# Fitting a nanobody to a ferredoxin

The surface covered by this nanobody joined a glycine- and cysteine-rich loop, a short helix, and a turn carrying a lysine and a phenylalanine. It belonged to a ferredoxin from the Patescibacteria group. All structures and changes in binding described here came from computation, with nothing measured.

Target sequence: MAKSKVITGETVELKIEIDQETCIGCGTCSVIAPDSFELDKNFKSCLKSPIKDNKKTILEAAQSCAVDAIKVIDNRSGKQLWPES

Starting nanobody: QVQLQESGGGLVQAGGSLRLSCAASGTISRILQSGWYRQAPGKEREFVATINSGGRIEYADSVKGRFTISRDNAKNTVYLQMNSLKPEDTAVYYCAVAAILPSNLYAADLYWGQGTQVTVSS

Predicted starting complex, target first:
Amino acid sequence: MAKSKVITGETVELKIEIDQETCIGCGTCSVIAPDSFELDKNFKSCLKSPIKDNKKTILEAAQSCAVDAIKVIDNRSGKQLWPES
Amino acid sequence: QVQLQESGGGLVQAGGSLRLSCAASGTISRILQSGWYRQAPGKEREFVATINSGGRIEYADSVKGRFTISRDNAKNTVYLQMNSLKPEDTAVYYCAVAAILPSNLYAADLYWGQGTQVTVSS
Repeated sequence: MAKSKVITGETVELKIEIDQETCIGCGTCSVIAPDSFELDKNFKSCLKSPIKDNKKTILEAAQSCAVDAIKVIDNRSGKQLWPES
Repeated sequence: QVQLQESGGGLVQAGGSLRLSCAASGTISRILQSGWYRQAPGKEREFVATINSGGRIEYADSVKGRFTISRDNAKNTVYLQMNSLKPEDTAVYYCAVAAILPSNLYAADLYWGQGTQVTVSS
């Protein structure tokens, strides 16, 4: 059995977490931030290496996710920028 | 609105070949990823093959060397060439496509076909 499917990655400014169990596989994140996100073989969002989109674009991609599968955290403060809590 | 139509399934003897096609109807701006999955009775759906917009291909270990995924971008069609078929390949085969529609170039959706039966007799 596969373990929990949380994908993590970082830029200088951001920590990004993708909950692949929540992800519905639509691909919208890879449309908005194509240098940062892609779909894996299971049609789940995952991160490219390296992550090359800027903070604004990555945040927009996370915000576009209808099921809020993508969490974005400010690397400096530790504050969760999306989803808002 | 997009509908996927699989074709090419059928009954074949072990060792034989089939070519599945999955054609997308409706207007699509761009396909992000296409894939094939299969489900035998009483089992969970399993991954077979994918091809993404950049041409990266992945296969399940059980089909490597026997199956080939390809696509025709002009026709918005994805294919699965299945060679050296075994009774274990008997299943309903589904295609899946993540695509951008012209109605909203900033979003994509995932579409599934209705499936095509492949039966491999010994």

Residues are numbered sequentially along each chain, without an antibody numbering scheme.

In the starting model, the target's F43 lay against the binder's Q33, Y37, A96, A98 and L110, while the target's K41 met Y37, F47 and T50. The binder's CDR3 ran along target residues G25 to V31. Each design was made from the best one so far, called the parent.

## Design 1: T50P and E58D

Against the parent, the variant with T50P and E58D lost on predicted affinity. In the binder's CDR2, T50 had rested against the target's K41, which E58 only grazed. Proline removed a hydroxyl and restricted the backbone, while aspartate shortened the acid. No reliable complex emerged, and neither change could be blamed alone.

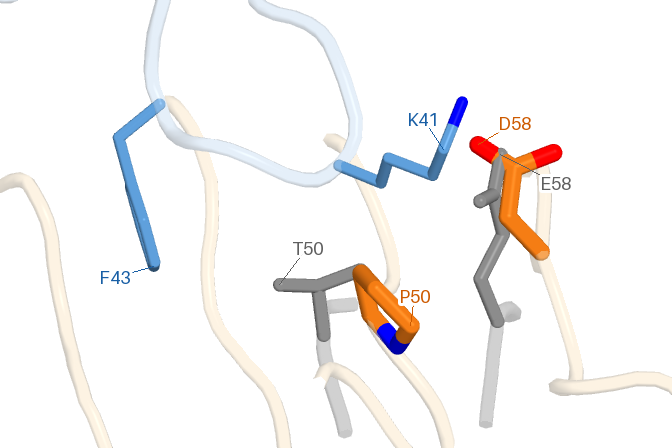
T50P and E58D near the target's K41 and F43, with old side chains in gray, new ones in orange and target residues in blue. Dashes in these pictures mark polar contacts in a single prediction; the text goes by what most predictions agree on, which may be fewer bonds.

## Design 2: L110V

L110V compromised computed affinity. The binder's L110, in CDR3, had nestled against the target's G25 and F43, but the valine variant could not be placed with confidence. Valine is shorter and branches closer to the backbone, so it may have failed to span the two.

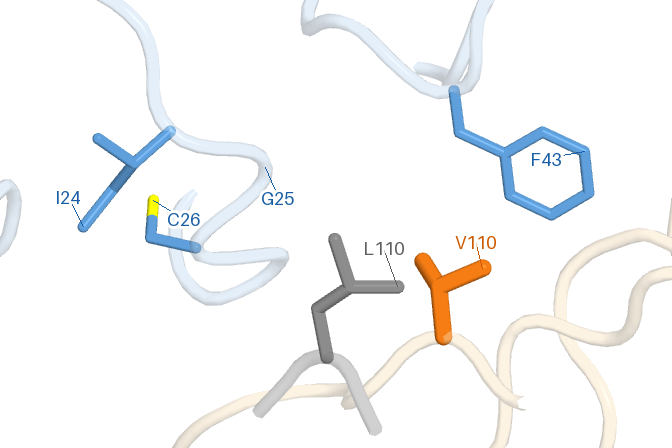
L110V beside target residues I24, G25, C26 and F43.

## Design 3: D109V

Modelled binding after D109V was on par with the parent's, so the parent stayed. The binder's D109, in CDR3, had made a backbone-to-backbone hydrogen bond with the target's C26, whereas valine only brushed that residue. The tie suggested that the acidic side chain was dispensable.

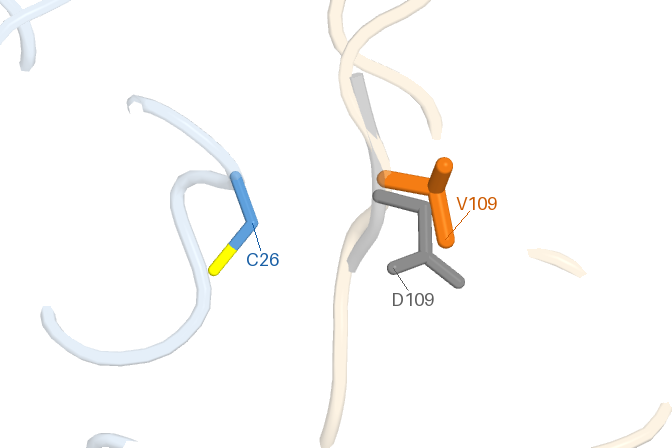
D109V next to the target's C26.

## Design 4: E58S

According to the model, E58S likely diminished binding. The binder's E58 had made only marginal contact with the target's K41, and serine left the pose uncertain. A negative charge near that lysine may have helped even without close contact.

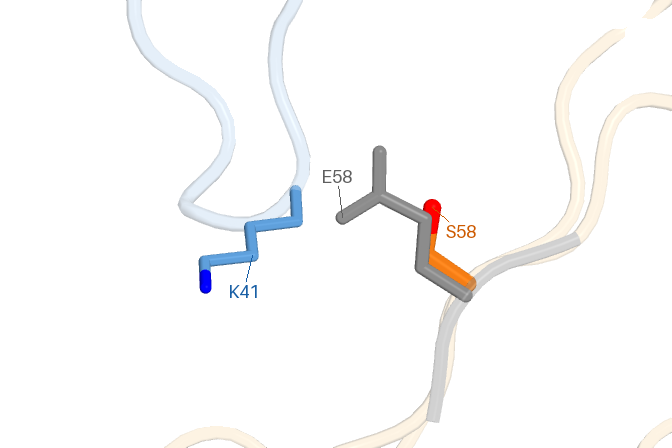
E58S and the target's K41.

## Design 5: G35V

Between the parent and the G35V variant, the better predicted binder was the parent. G35, in the binder's CDR1, had sat just within reach of the target's F43. Valine gave no dependable pose, perhaps because it occupied room that the ring needed.

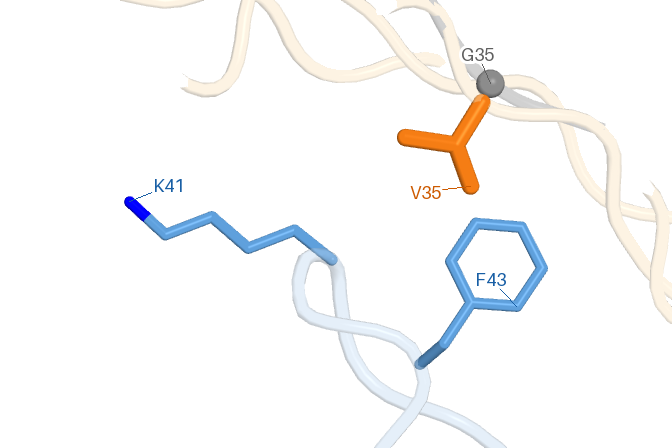
G35V laid onto the parent's pose, with the target's K41 and F43.

## Design 6: A108W and D109E

The variant carrying A108W and D109E fell behind the parent on computed affinity. In the binder's CDR3, A108 had touched the target's G27 and hydrogen-bonded through its backbone to T28, while D109 held C26. The model could not settle on a complex. Tryptophan might have crowded this close backbone approach, though the longer acid could also have contributed.

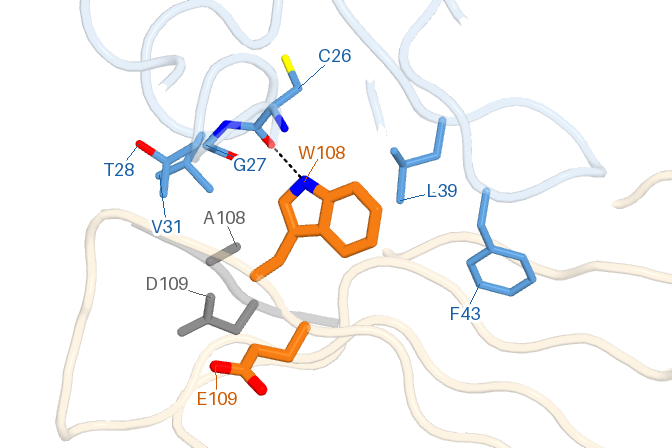
A108W and D109E with target residues including C26, G27 and T28.

## Design 7: A98M

A98M reduced predicted affinity. The binder's A98, in CDR3, had set its methyl group against the target's F43, and methionine yielded no trustworthy pose. Although methionine often suits aromatic rings, this spot was probably too tight for it.

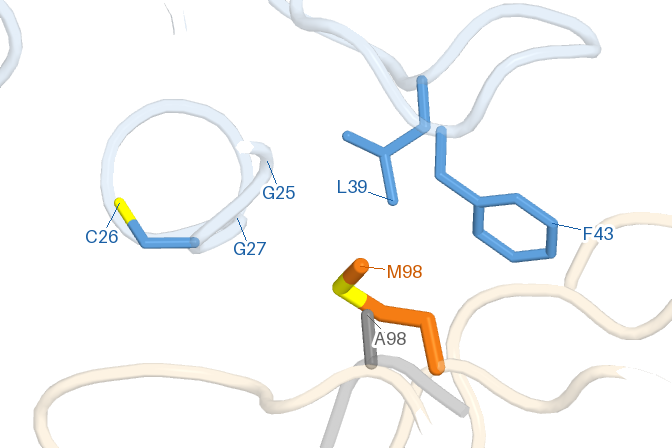
A98M among target residues G25, C26, G27, L39 and F43.

## Design 8: T50P and A108G

With T50P and A108G, modelled binding was better than the parent's, and this design became the new parent. The binder's P50 leaned on the target's K41 as threonine had. G108 gave up the contact with the target's G27 but kept the backbone hydrogen bond to T28. Elsewhere, the binder's framework residue W112 gained contact with F43.

Glycine may have let CDR3 settle differently, and proline's ring could suit the lysine's hydrocarbon stem. Neither change was tested alone, so the credit belonged to the pair.

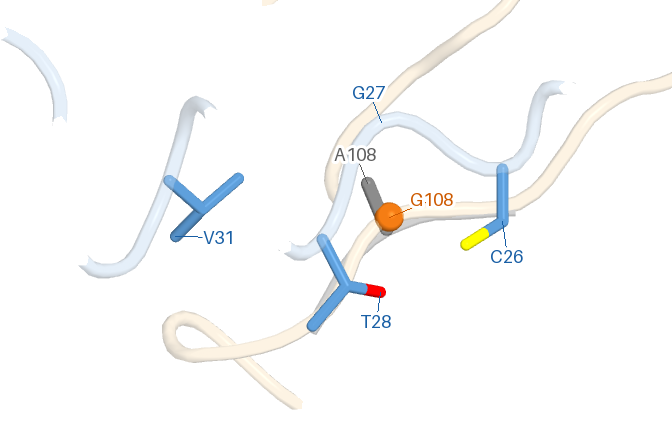
A108G beside target residues C26, G27, T28 and V31.

## Design 9: P50F

The model indicated that P50F likely weakened binding. The binder's compact proline had fitted against the target's K41, whereas phenylalanine left the placement unresolved. With the binder's Y37 and F47 also at that lysine, another aromatic ring may have been too much.

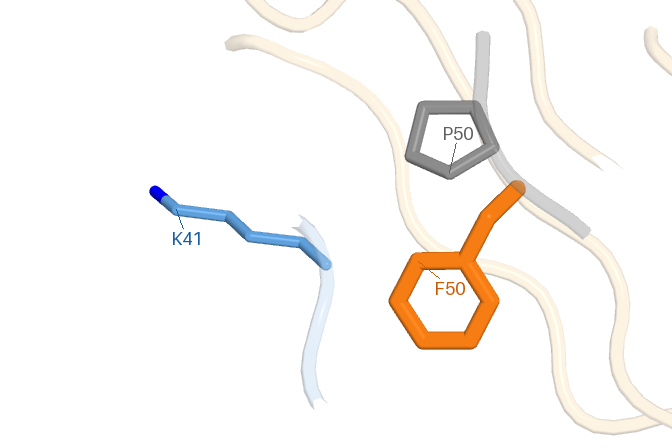
P50F next to the target's K41.

## Design 10: L32E

Of the parent and the L32E variant, the parent was predicted to bind far better. L32, in the binder's CDR1, had covered the target's G27 and V31. Glutamate produced no convincing complex, plausibly because this nonpolar patch offered nothing to compensate a buried charge.

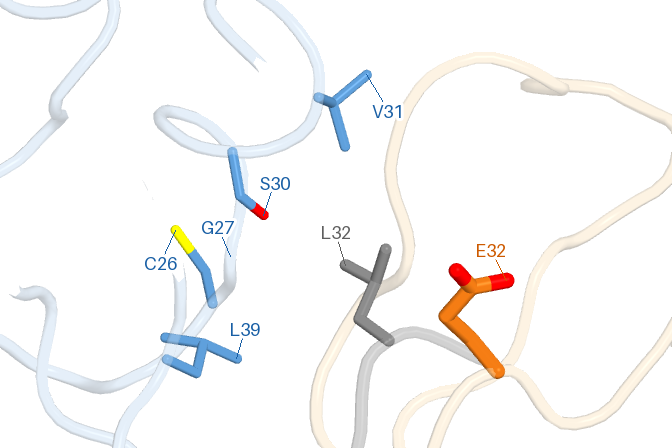
L32E laid onto the parent's pose, near target residues including G27 and V31.

## Design 11: S34Y

The S34Y variant lost heavily to the parent on predicted affinity. The binder's S34, in CDR1, had only skimmed the target's F43, and tyrosine gave no reliable pose. As at neighboring G35, a light contact apparently did not mean there was space to fill.

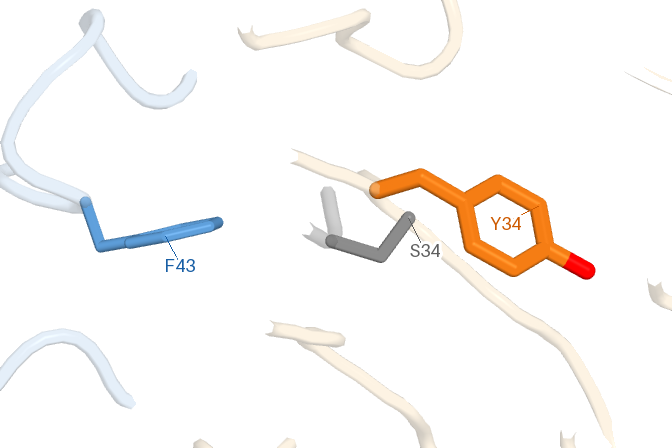
S34Y and the target's F43.

## Design 12: Y106W and L110G

Together, Y106W and L110G severely compromised computed affinity. In the binder's CDR3, Y106 had grazed the target's T28, V31 and I32, while L110 lay against G25 and F43. The variant's position was uncertain. Removing the leucine side chain would fit the earlier loss with valine, but the larger ring at 106 could have mattered too.

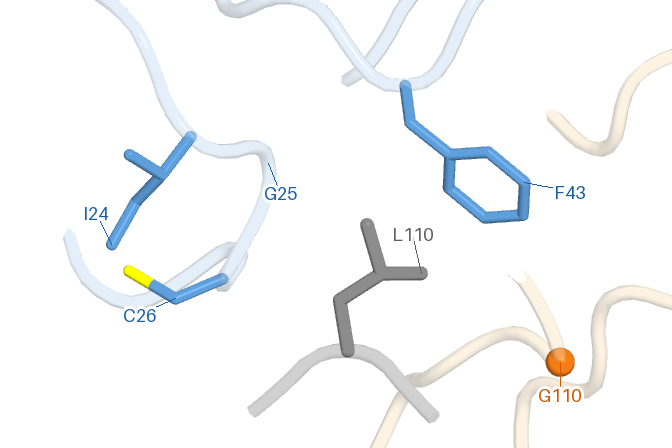
L110G laid onto the parent's pose, with target residues I24, G25, C26 and F43.

## Design 13: P50K and Y106N

Predicted binding after P50K and Y106N was far worse than the parent's, and no credible pose was found. Lysine put a positive charge where the binder's P50 had met the target's K41, inviting repulsion. Asparagine removed the binder's aromatic ring from the edge of the target helix. Either could have caused the loss.

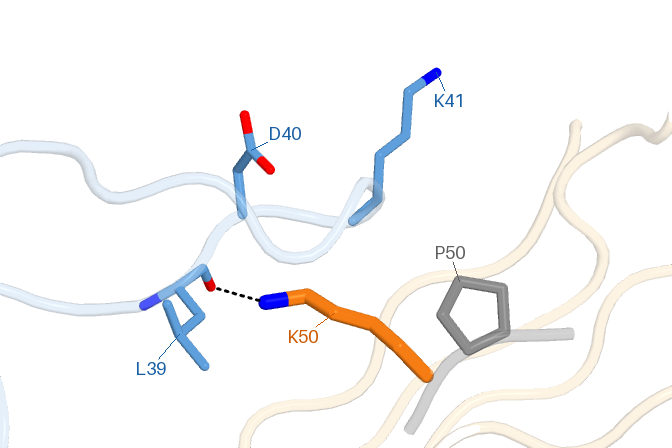
P50K near target residues L39, D40 and K41.

## Design 14: A96I and Y106F

By the model's estimate, A96I with Y106F likely diminished binding a great deal, and the complex was poorly defined. The binder's A96, at the base of CDR3, had sat against the target's F43, where isoleucine may have been too bulky. Phenylalanine removed only the hydroxyl of the binder's lightly touching Y106, but its effect was not separated out.

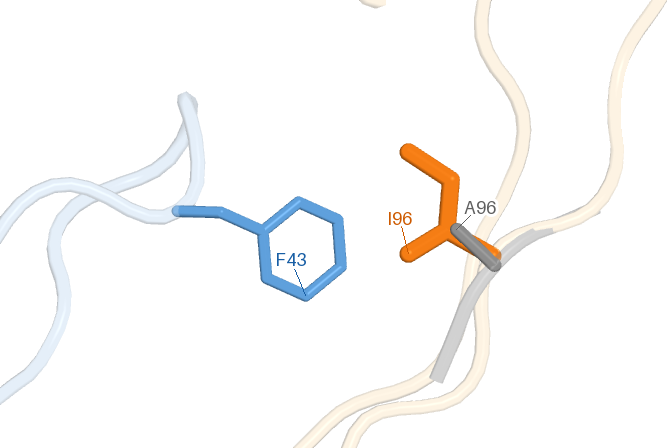
A96I laid onto the parent's pose, beside the target's F43.

## Design 15: D109V

Between the parent and the D109V variant, the better predicted binder was the variant, which was carried forward. This time the binder's V109 kept aspartate's backbone hydrogen bond to the target's C26. The same change had tied in Design 3, before P50 and G108 were present. The neighboring glycine may have helped the loop accommodate valine while preserving that bond.

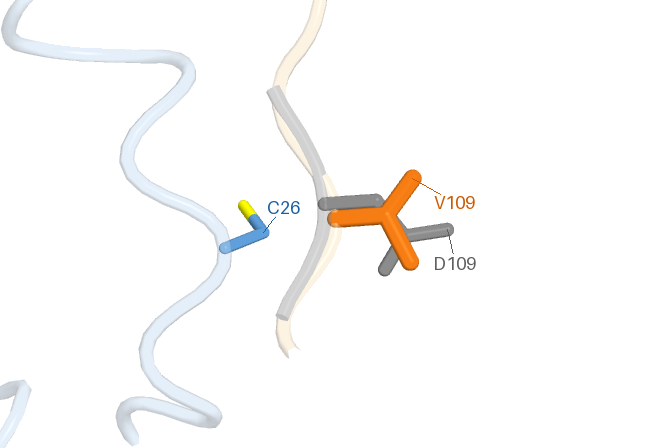
D109V alongside the target's C26.

## Design 16: E58D and I100V

The variant with E58D and I100V beat the parent by a wide margin on predicted affinity and replaced it. In this parent, the binder's E58 had formed a salt bridge with the target's K41, whereas D58 simply lay against the lysine. In CDR3, the binder's I100 had pressed on the target's V31, which V100 hardly reached.

These lighter contacts did not explain the gain, and neither change was isolated. Notably, P50 and D58, which had lost together in Design 1, now coexisted in an improved design.

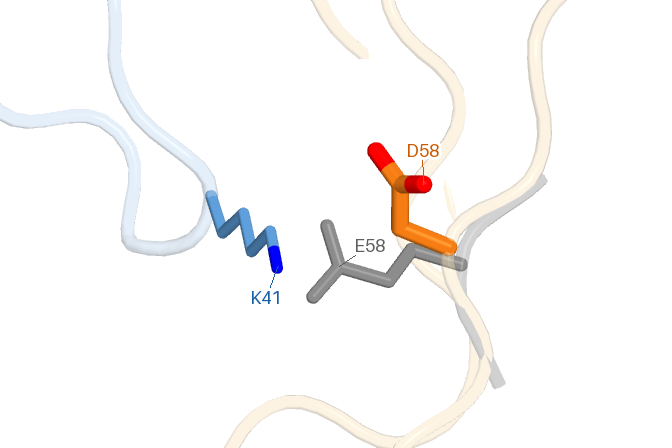
E58D beside the target's K41.

## The resulting nanobody

Design 16 was the best overall, carrying T50P, E58D, I100V, A108G and D109V. It had a confidently modelled interface and was predicted to bind far better than the starting nanobody.

Final sequence: QVQLQESGGGLVQAGGSLRLSCAASGTISRILQSGWYRQAPGKEREFVAPINSGGRIDYADSVKGRFTISRDNAKNTVYLQMNSLKPEDTAVYYCAVAAVLPSNLYAGVLYWGQGTQVTVSS

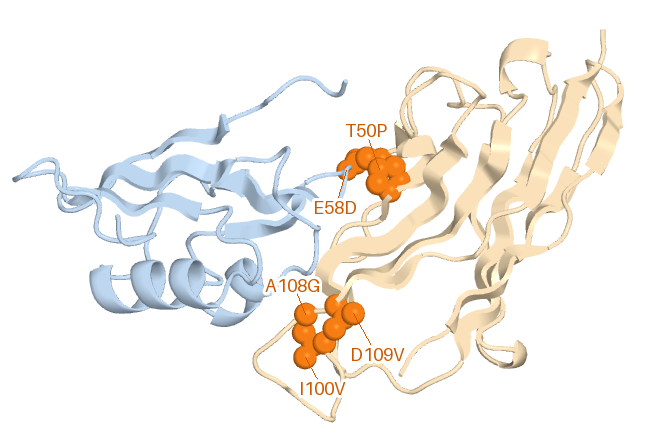
The final complex, with the target in pale blue, the binder in pale orange and the changed side chains as orange spheres.

## What this target wants

The predictions favored a close-fitting pocket for the target's F43, lined by the binder's Q33, Y37, L110 and W112, with alanines at 96 and 98. They favored keeping leucine at 110 and avoiding added bulk at binder positions 34, 35 and 98, and possibly 96.

Around the target's K41, they favored the binder's aromatic Y37 and F47, a compact residue such as proline at 50, and an acid at 58. Phenylalanine at 50 and serine at 58 were disfavored, and a positive charge at 50 was suspect.

Along the target's loop and helix, the models favored nonpolar L32 over G27 and V31, where glutamate fared very poorly. They also favored backbone hydrogen bonds from binder positions 108 and 109 to T28 and C26, supplied in the best design by glycine and valine. Every design that replaced the binder's Y106 fared far worse, though always with a second change, so keeping that tyrosine was the cautious reading of the predictions.